# Interface variants of a minibinder against a bacterial 4VR domain protein

## The starting design

The starting design was a 92-residue minibinder modelled against a bacterial 4-vinyl reductase (4VR) domain-containing protein. All structures and mutational effects were computed, and none was measured by experiment.

Target sequence, possibly one domain of the protein: MACRAPRIEESQQEVIVMSQELPLTPEAREDLIRRTWYSHDAKWYAAVAMEFGIEAANRLNRAAVKPVGAIEAYRLATALGSARPATVADFISFMQAGRNVYVPDSLIDMKLQQIDDSSYEVSVGNCYVEANITKAGMANAYECAVLDRIEGWHEAMGLPIETPEPVTCLKARGLPCQRVVRLKK

Starting binder sequence: SNRKFTIASRESFVEINIAFSRGDLDGTEALASALYEAVRGTDHKDALADVARILALLNAGDIDGARAQLREVMAVVLADLFPDYDDSDDED

The predicted pose of the binder on its target:
Amino acid sequence: MACRAPRIEESQQEVIVMSQELPLTPEAREDLIRRTWYSHDAKWYAAVAMEFGIEAANRLNRAAVKPVGAIEAYRLATALGSARPATVADFISFMQAGRNVYVPDSLIDMKLQQIDDSSYEVSVGNCYVEANITKAGMANAYECAVLDRIEGWHEAMGLPIETPEPVTCLKARGLPCQRVVRLKK
Amino acid sequence: SNRKFTIASRESFVEINIAFSRGDLDGTEALASALYEAVRGTDHKDALADVARILALLNAGDIDGARAQLREVMAVVLADLFPDYDDSDDED
């Protein structure tokens, strides 16, 4: 189908009512949108930190990221027509596949490994957050929100977990970025 | 915007910000003094100038002035936090 077909203009010489779409692939369009969200998130954190201090910025960031995770999981499940996962194994499959829509593995290389019926390990290799907080001098101050976002996914899917404790970046401290998620009993 | 801080100086200003935000003025002065001693006699002129100003304002009892100076420093420290759309790594 020619992109100019339905849109005839003032004269044949000026003719073609072009599609209003930019010449971007869906993937390029997604990347622009994701990067804008990441920038907004970072600039909002910085504004809170400048106005109210880093501890307030950490608290508000973690508070915001949890419901964002819940919205992400709910929207994805709705778009796919997916049933809620009933087990840790089903949840892991759902989140491992779906999280790339929001944060690709190239930015946060995350693996989920089941431990037992009620727990799994989150392991992160590359993490753009770790690289950026280290460069900024924030490595010892920035509180990681990865598990807060994951808690949001669990809440939305009806598999609540034990509330994660705040932690600064393990990777920036030279430790493996590995944390255990446990369902509430 | 012309300020250049090492990672170590950025870390020190972050600690100063935390202490200040807690209202811990003795801790703030101690951290600022430690940074001053770490950068005096070095080529880290921007960190020295900023921390010296913060100390001078604190010693004068001008807490609002010290807060304003630290805010200017933190704008630099946090300007590049998560600069995910800047693809140039060699832009120094």
């Amino acid at each position: 189908m020619a992109c100019r077909a339905p849109r005839i203009e003032e004269s044949q010489q000026e003719v073609i009512v072009m599609s209003q779409e930019l010449p971007l692939t869906p993937e390029a369009r997604e990347d622009l949108i994701r990067r804008t969200w990441y920038s907004h998130d970072a600039k909002w954190y910085a504004a809170v930190a400048m106005e109210f201090g880093i501890e307030a910025a950490n608290r508000l960031n973690r508070a915001a990221v949890k419901p964002v995770g819940a919205i992400e999981a709910y929207r994805l499940a709705t778009a796919l027509g997916s049933a809620r996962p009933a087990t840790v194994a089903d949840f892991i499959s759902f989140m491992q596949a779906g999280r790339n829509v929001y944060v690709p593995d190239s930015l946060i290389d995350m693996k989920l490994q089941q431990i037992d019926d009620s727990s799994y390990e989150v392991s992160v290799g590359n993490c753009y957050v770790e690289a950026n907080i280290t460069k900024a001098g924030m490595a010892n101050a920035y509180e990681c929100a990865v598990l807060d976002r994951i808690e949001g996914w669990h809440e939305a899917m009806g598999l609540p977990i034990e509330t994660p404790e705040p932690v600064t970046c393990l990777k920036a401290r030279g430790l493996p970025c590995q944390r255990v998620v446990r369902l509430k009993k | 915007s012309n300020r250049k801080f090492t990672i170590a100086s950025r870390e020190s200003f972050v600690e100063i910000n935390i202490a200040f935000s807690r209202g811990d003025l003795d801790g703030t002065e101690a951290l600022a003094s430690a940074l001053y001693e770490a950068v005096r006699g070095t080529d880290h002129k921007d960190a020295l100038a900023d921390v010296a100003r913060i100390l001078a304002l604190l010693n004068a009892g001008d807490i609002d002035g010290a807060r304003a100076q630290l805010r200017e420093v933190m704008a630099v420290v946090l300007a590049d936090l998560f600069p995910d759309y800047d693809d140039s790594d060699d832009e120094d």

The binder met the target with helix 1, helix 4 and the following loop. On helix 1, Val14 lay against target Ile54 and Met138, Asn17 hydrogen-bonded to the backbone of target Ile54, and Arg22 formed a salt bridge with target Glu55. On helix 4, Arg71 and Ala75 covered target Met50, while Leu78 and Leu81 rested on a hydrophobic surface made of target Tyr45, Ala46, Ile133 and Met138. In the loop, Phe82 reached target Ala42, Val129, Asn132, Ile133 and Tyr142.

Each variant was built from, and compared with, the best design up to that point, called the template. Mutations always refer to binder residues.

## The loop after helix 4

Arg10Tyr/Phe82Ile scored far below the starting design. Binder Arg10 had touched target Ala136, and Phe82 had made broad contact around target Ile133. The variant could not be placed reliably on the target, so its contacts were unknown, and neither mutation could be blamed alone.

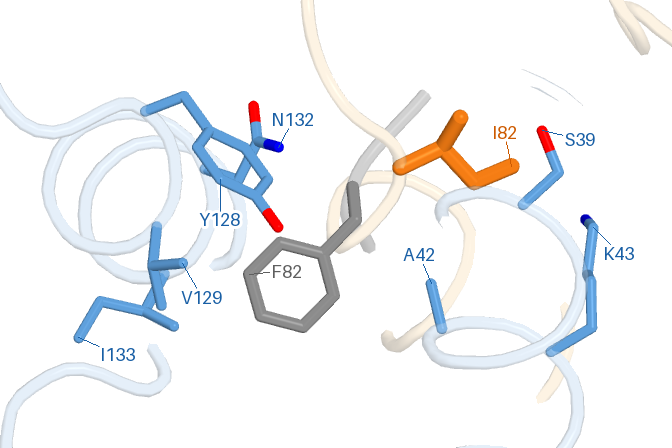
Phe82Ile is shown with the old side chain gray, the new one orange, and target residues including Ala42, Val129 and Ile133 blue. Only one of the repeated predictions is pictured each time, with dashes for its possible hydrogen bonds; the text counts only contacts that most of the models share.

Phe82Asp came out ahead in the prediction and became the template. Asp82 kept the contact with target Ala42 but gave up the ring's other partners, instead forming a hydrogen bond to target Ser39 and a salt bridge with target Lys43. The backbone of binder Leu81 also gained a hydrogen bond to target Asn132. A short carboxylate complements a neighboring hydroxyl and amine, and these polar interactions probably outweighed the lost aromatic packing.

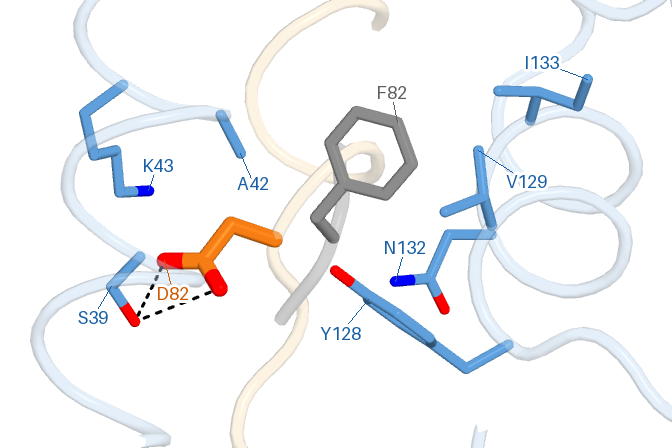
Phe82Asp is shown with target Ser39, Ala42, Lys43 and Asn132.

## Helices 1 and 4 around target Met50 and Met138

Glu11Pro/Leu81Arg was expected to be a much weaker binder than the template, and no dependable model of its complex emerged. Binder Glu11 had lain against target Gly137, and Leu81 among target Tyr45, Ile133, Ala136 and Met138. Proline may have distorted helix 1, or arginine may have brought a charge into a nonpolar site.

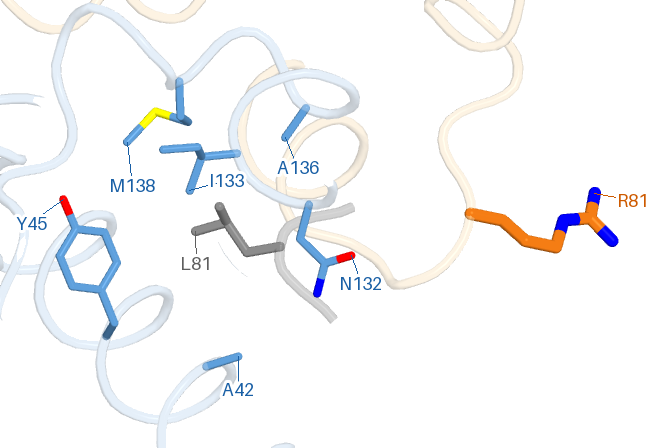
Leu81Arg, laid onto the template's pose, is shown with target Tyr45, Ile133, Ala136 and Met138.

Glu11His/Arg71Gln scored below the template. His11 exchanged the contact with target Gly137 for a hydrogen bond to target Asn140. Gln71 preserved both the packing against target Met50 and the hydrogen bond to its backbone. Removing a positive charge near target Glu51 may have mattered, but the contacts gave no clear explanation.

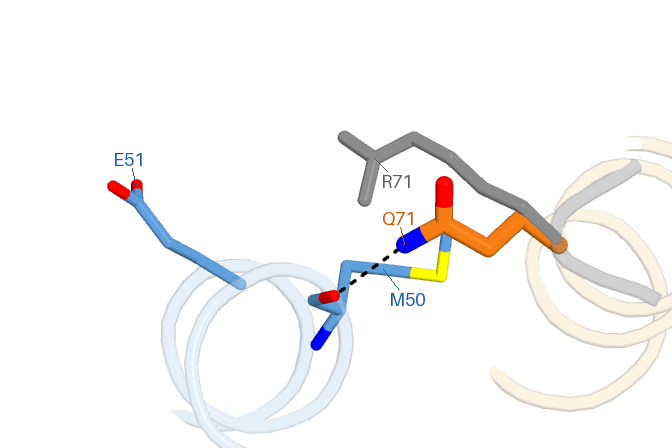
Arg71Gln is shown beside target Met50 and Glu51.

The prediction put Ala75Asp/Leu78Tyr behind the template. Tyr78 retained the leucine's contacts with target Ala46, Met50 and Met138 and added Ala49 and Ile54, while Asp75 stayed against target Met50. Pressing a carboxylate or a hydroxyl onto nonpolar side chains strips away water with little in return, and either could have offset the wider packing.

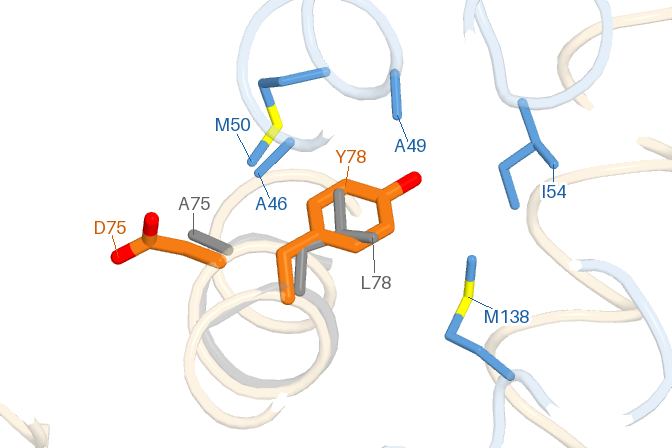
Leu78Tyr and Ala75Asp are shown with target Ala46, Ala49, Met50, Ile54 and Met138.

Val14Leu alone scored far below the template. The valine had fitted against target Ile54 and Met138, whereas the leucine variant had no trustworthy placement. Because both residues are hydrophobic and leucine readily forms helices, the likeliest cause was a site too tight for the longer side chain.

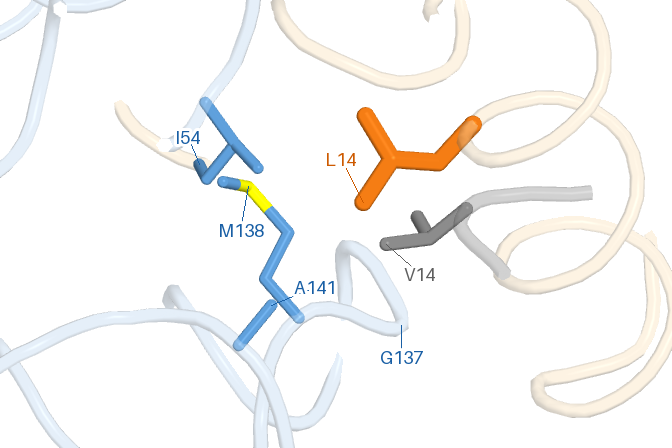
Val14Leu is shown with target Ile54, Gly137, Met138 and Ala141.

Glu11Tyr/Val77Met/Pro83Tyr came out far behind in the prediction. Tyr11 touched target Asn140 as well as Gly137, and Met77, like the valine, only grazed the target near Ala136. Pro83 had rested on target Asn132, but Tyr83 merely brushed it and Tyr128. Despite some new contacts elsewhere, binder Val14 lost target Met138 and binder Ile18 lost target Ile54, suggesting that the combination shifted helix 1.

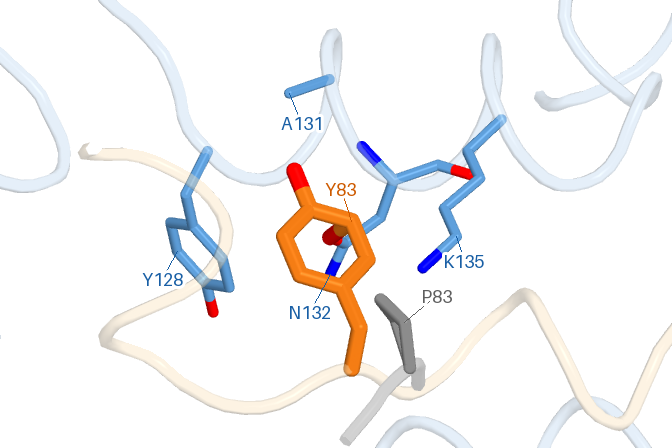
Pro83Tyr is shown with target Tyr128, Ala131, Asn132 and Lys135.

With Met74Phe, the design was expected to be a weaker binder. The methionine had only skimmed target Met50 and Ile54, while the ring pressed against both and against target Ala49. The added contact did not help, possibly because a rigid ring crowded the neighboring interface residues.

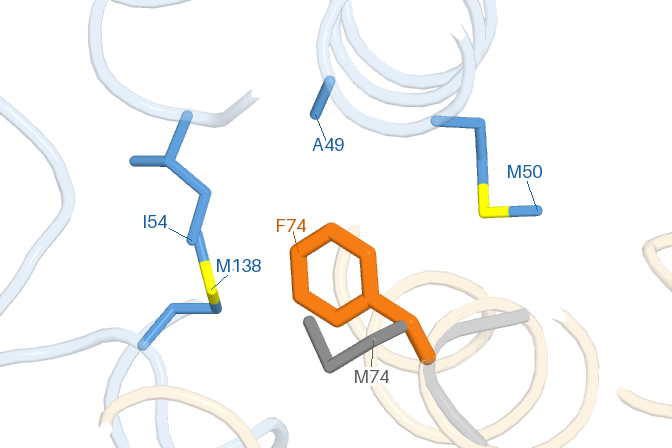
Met74Phe is shown with target Ala49, Met50, Ile54 and Met138.

## The outer surface and the rim

Asn2Ser/Arg53Glu scored about level with the template and was not carried forward. Neither position, one in the binder's N-terminal loop and the other on helix 3, had a persistent target contact before or after mutation.

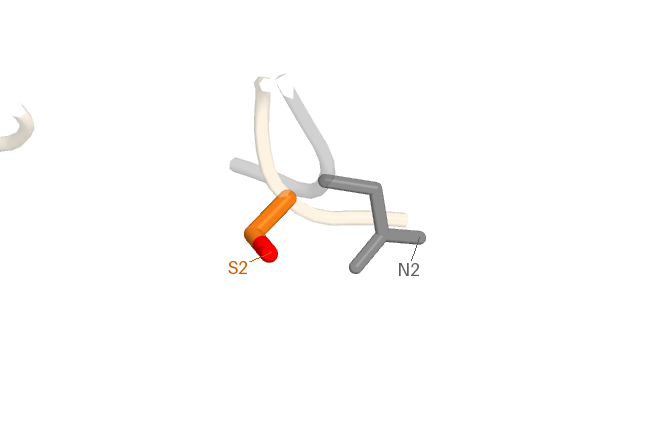
Asn2Ser is shown, with no target residue close enough to be drawn.

Met74Leu left the prediction essentially unchanged, and the template was retained. Leu74 remained marginal, lightly touching target Ala49 and Met50 instead of Met50 and Ile54. Elsewhere, binder Pro83 moved from target Asn132 to Tyr38 and Tyr128, and binder Ile18 and Leu81 lost some packing, with no evident net effect.

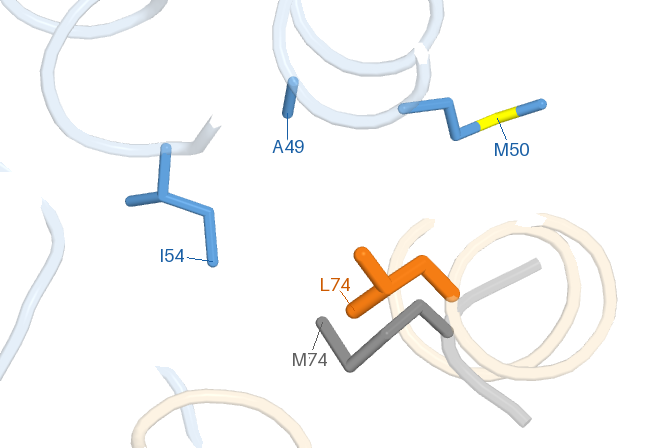
Met74Leu is shown with target Ala49, Met50 and Ile54.

## The hydrophobic center and its charged flanks

Arg22Asn/Leu81Tyr was expected to be a far weaker binder. Asn22 reduced the salt bridge with target Glu55 to a hydrogen bond. Tyr81 kept target Tyr45 and Ile133 but left Ala136 and Met138 for Ala42 and a hydrogen bond to target Tyr142. Binder Val14 and Ile18 also lost their respective contacts with target Met138 and Ile54. The bulkier ring may have displaced the binder, although the lost charge pair could have contributed too.

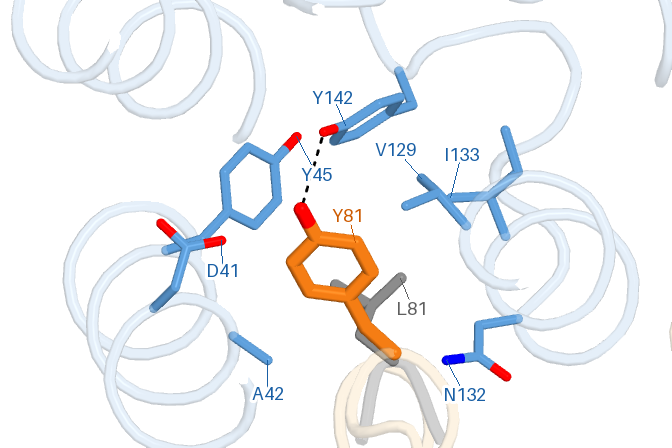
Leu81Tyr is shown with target Ala42, Tyr45, Ile133 and Tyr142.

Ile7Met/Asp90Val scored above the template and replaced it. Ile7 had made only glancing contact with target Thr134, Lys135 and Gly137, whereas Met7 settled against Thr134. Binder position 90 had no lasting target contact in either form. The gain may have come from methionine's longer reach or from reducing the charge of the acidic tail; the two were not tested separately.

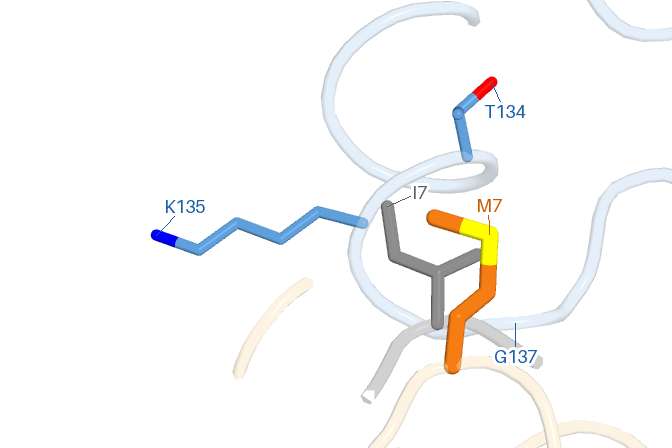
Ile7Met is shown with target Thr134, Lys135 and Gly137.

Ile18Glu/Arg71Val/Asp82Val fell far behind the new template in the prediction. Glu18 kept contact with target Ile54 but not with the like-charged Glu55. Val71 lost the salt bridge to target Glu51 and scarcely reached Met50. Val82 still lay against target Ser39 and Lys43 but lacked the aspartate's polar bonds to them. Binder Asn17 also lost its hydrogen bonds to the backbone of target Ala49 and Ile54, so the decline plausibly reflected several polar losses together.

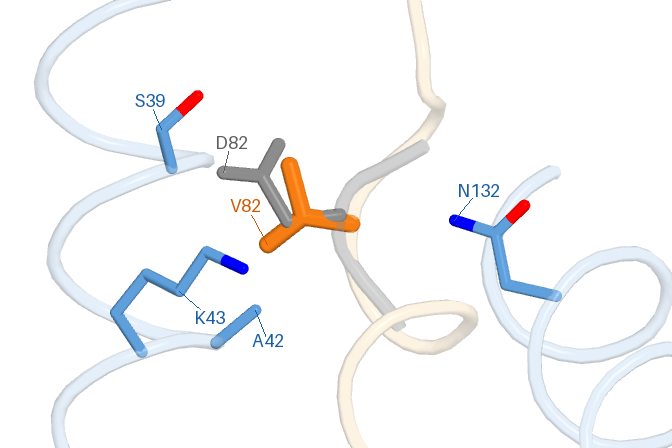
Asp82Val is shown with target Ser39, Ala42, Lys43 and Asn132.

Met74Leu, repeated on this template, scored below it. Where the methionine had brushed target Met50 and Ile54, the leucine brushed only Met50. Binder Asn17 lost its hydrogen bond to the backbone of target Ala49, and binder Ala75 lost contact with target Met50. The effect of this previously neutral mutation thus appeared to depend on how its neighbors adjusted.

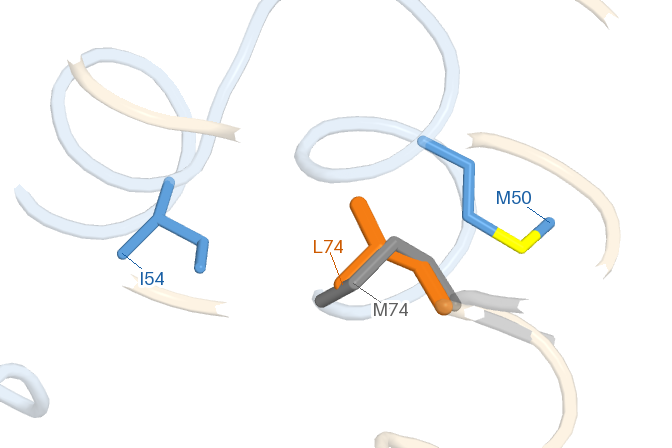
Met74Leu is shown with target Met50 and Ile54.

## The target helix ends near Gly53 and Lys135

Met7Ile/Ser21Tyr/Asp80Pro was expected to be a stronger binder and became the template. Ser21 had hardly reached target Phe52 and Gly53. Tyr21 lay across target Glu51, Phe52 and Gly53 and hydrogen-bonded to the backbone of Met50 and Glu51. Carbonyls at the end of a helix often lack partners, which probably suited the tyrosine hydroxyl.

In the same variant, Pro80 kept the aspartate's contacts with target Lys135 and Ala136, the restored Ile7 touched that lysine, and binder Asp87 gained a salt bridge to it. Tyr21 showed the clearest structural gain, but its contribution was not isolated.

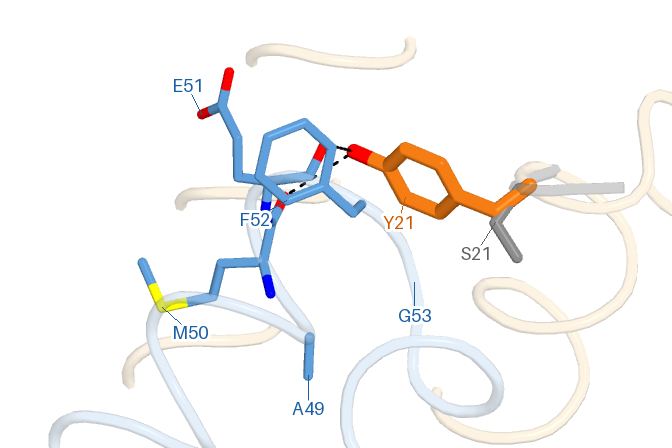
Ser21Tyr is shown with target Ala49, Met50, Glu51, Phe52 and Gly53.

Asn17Trp/Tyr21Asn/Asp82Met came out behind in the prediction. Trp17 added packing and kept the hydrogen bond to the backbone of target Ala49, but lost the one to Ile54. The shorter Asn21 reached only target Gly53. Met82 gained a backbone hydrogen bond to target Asn132 but forfeited the polar bonds to target Ser39 and Lys43. The new contacts apparently did not compensate for those removed.

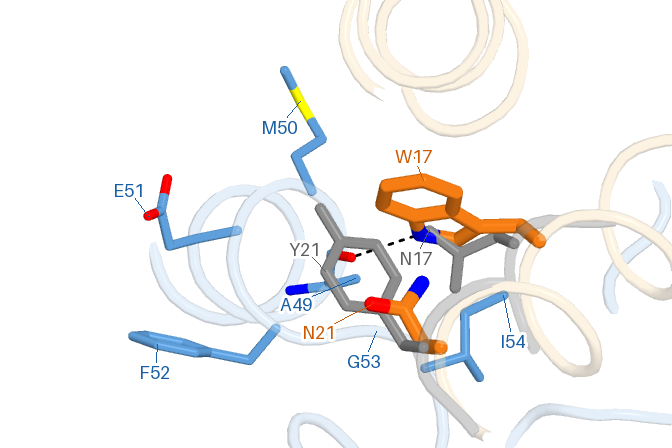
Asn17Trp and Tyr21Asn are shown with the target segment from Ala49 to Ile54.

Arg10Trp/Asp87Gln scored below the template. Trp10 kept the contact with target Ala136 and extended onto Lys135, which binder Ile7 no longer touched. Gln87 offered that lysine a hydrogen bond in place of a salt bridge. Either the lost charge pairing or crowding by the indole could have been responsible.

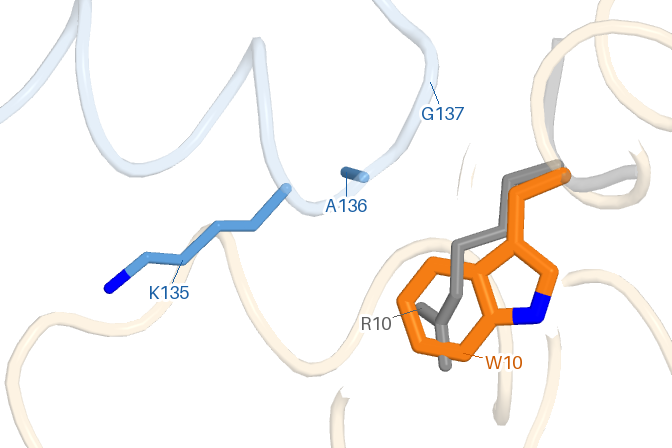
Arg10Trp is shown with target Lys135, Ala136 and Gly137.

## The interface as a whole

The best design was the template produced by Met7Ile/Ser21Tyr/Asp80Pro. It differed from the start by Ser21Tyr/Asp80Pro/Phe82Asp/Asp90Val, scored far above it, and had a confidently predicted interface.

Final binder sequence: SNRKFTIASRESFVEINIAFYRGDLDGTEALASALYEAVRGTDHKDALADVARILALLNAGDIDGARAQLREVMAVVLAPLDPDYDDSDVED

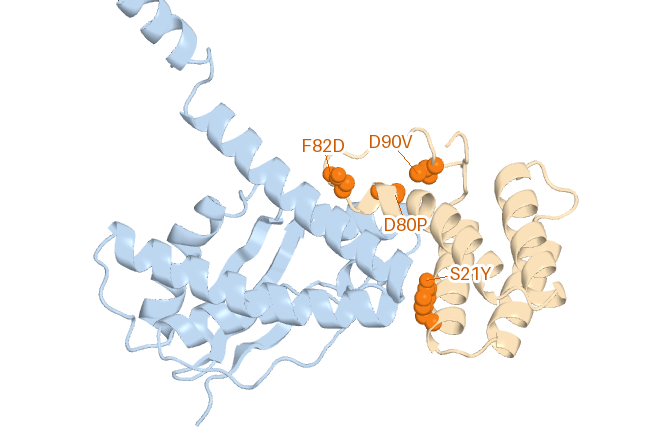
The final complex is shown with the target pale blue, the binder pale orange, and side chains that differ from the start as orange spheres.

The predictions favored a center of modestly sized aliphatic side chains, with binder Val14, Leu78 and Leu81 covering target Tyr45, Ala46, Ile54, Ile133 and Met138. Around it they favored matched charges: binder Asp82 with target Lys43 and nearby Ser39, and binder Arg22, Arg71 and Asp87 with target Glu55, Glu51 and Lys135, respectively. They also favored side chains able to hydrogen-bond to the target backbone between Ala49 and Ile54, as binder Asn17 and Tyr21 did. Of these preferences, only Val14 and Asp82 were supported by single mutations; the rest were inferred from contacts and combined changes.

The predictions argued against a longer side chain at binder position 14 and an aromatic ring at 74. Less directly, they disfavored charged or bulky polar residues at binder positions 75, 78 and 81, and the removal of flanking salt bridges. Close fit and complementary polar groups appeared to count for more than additional contact.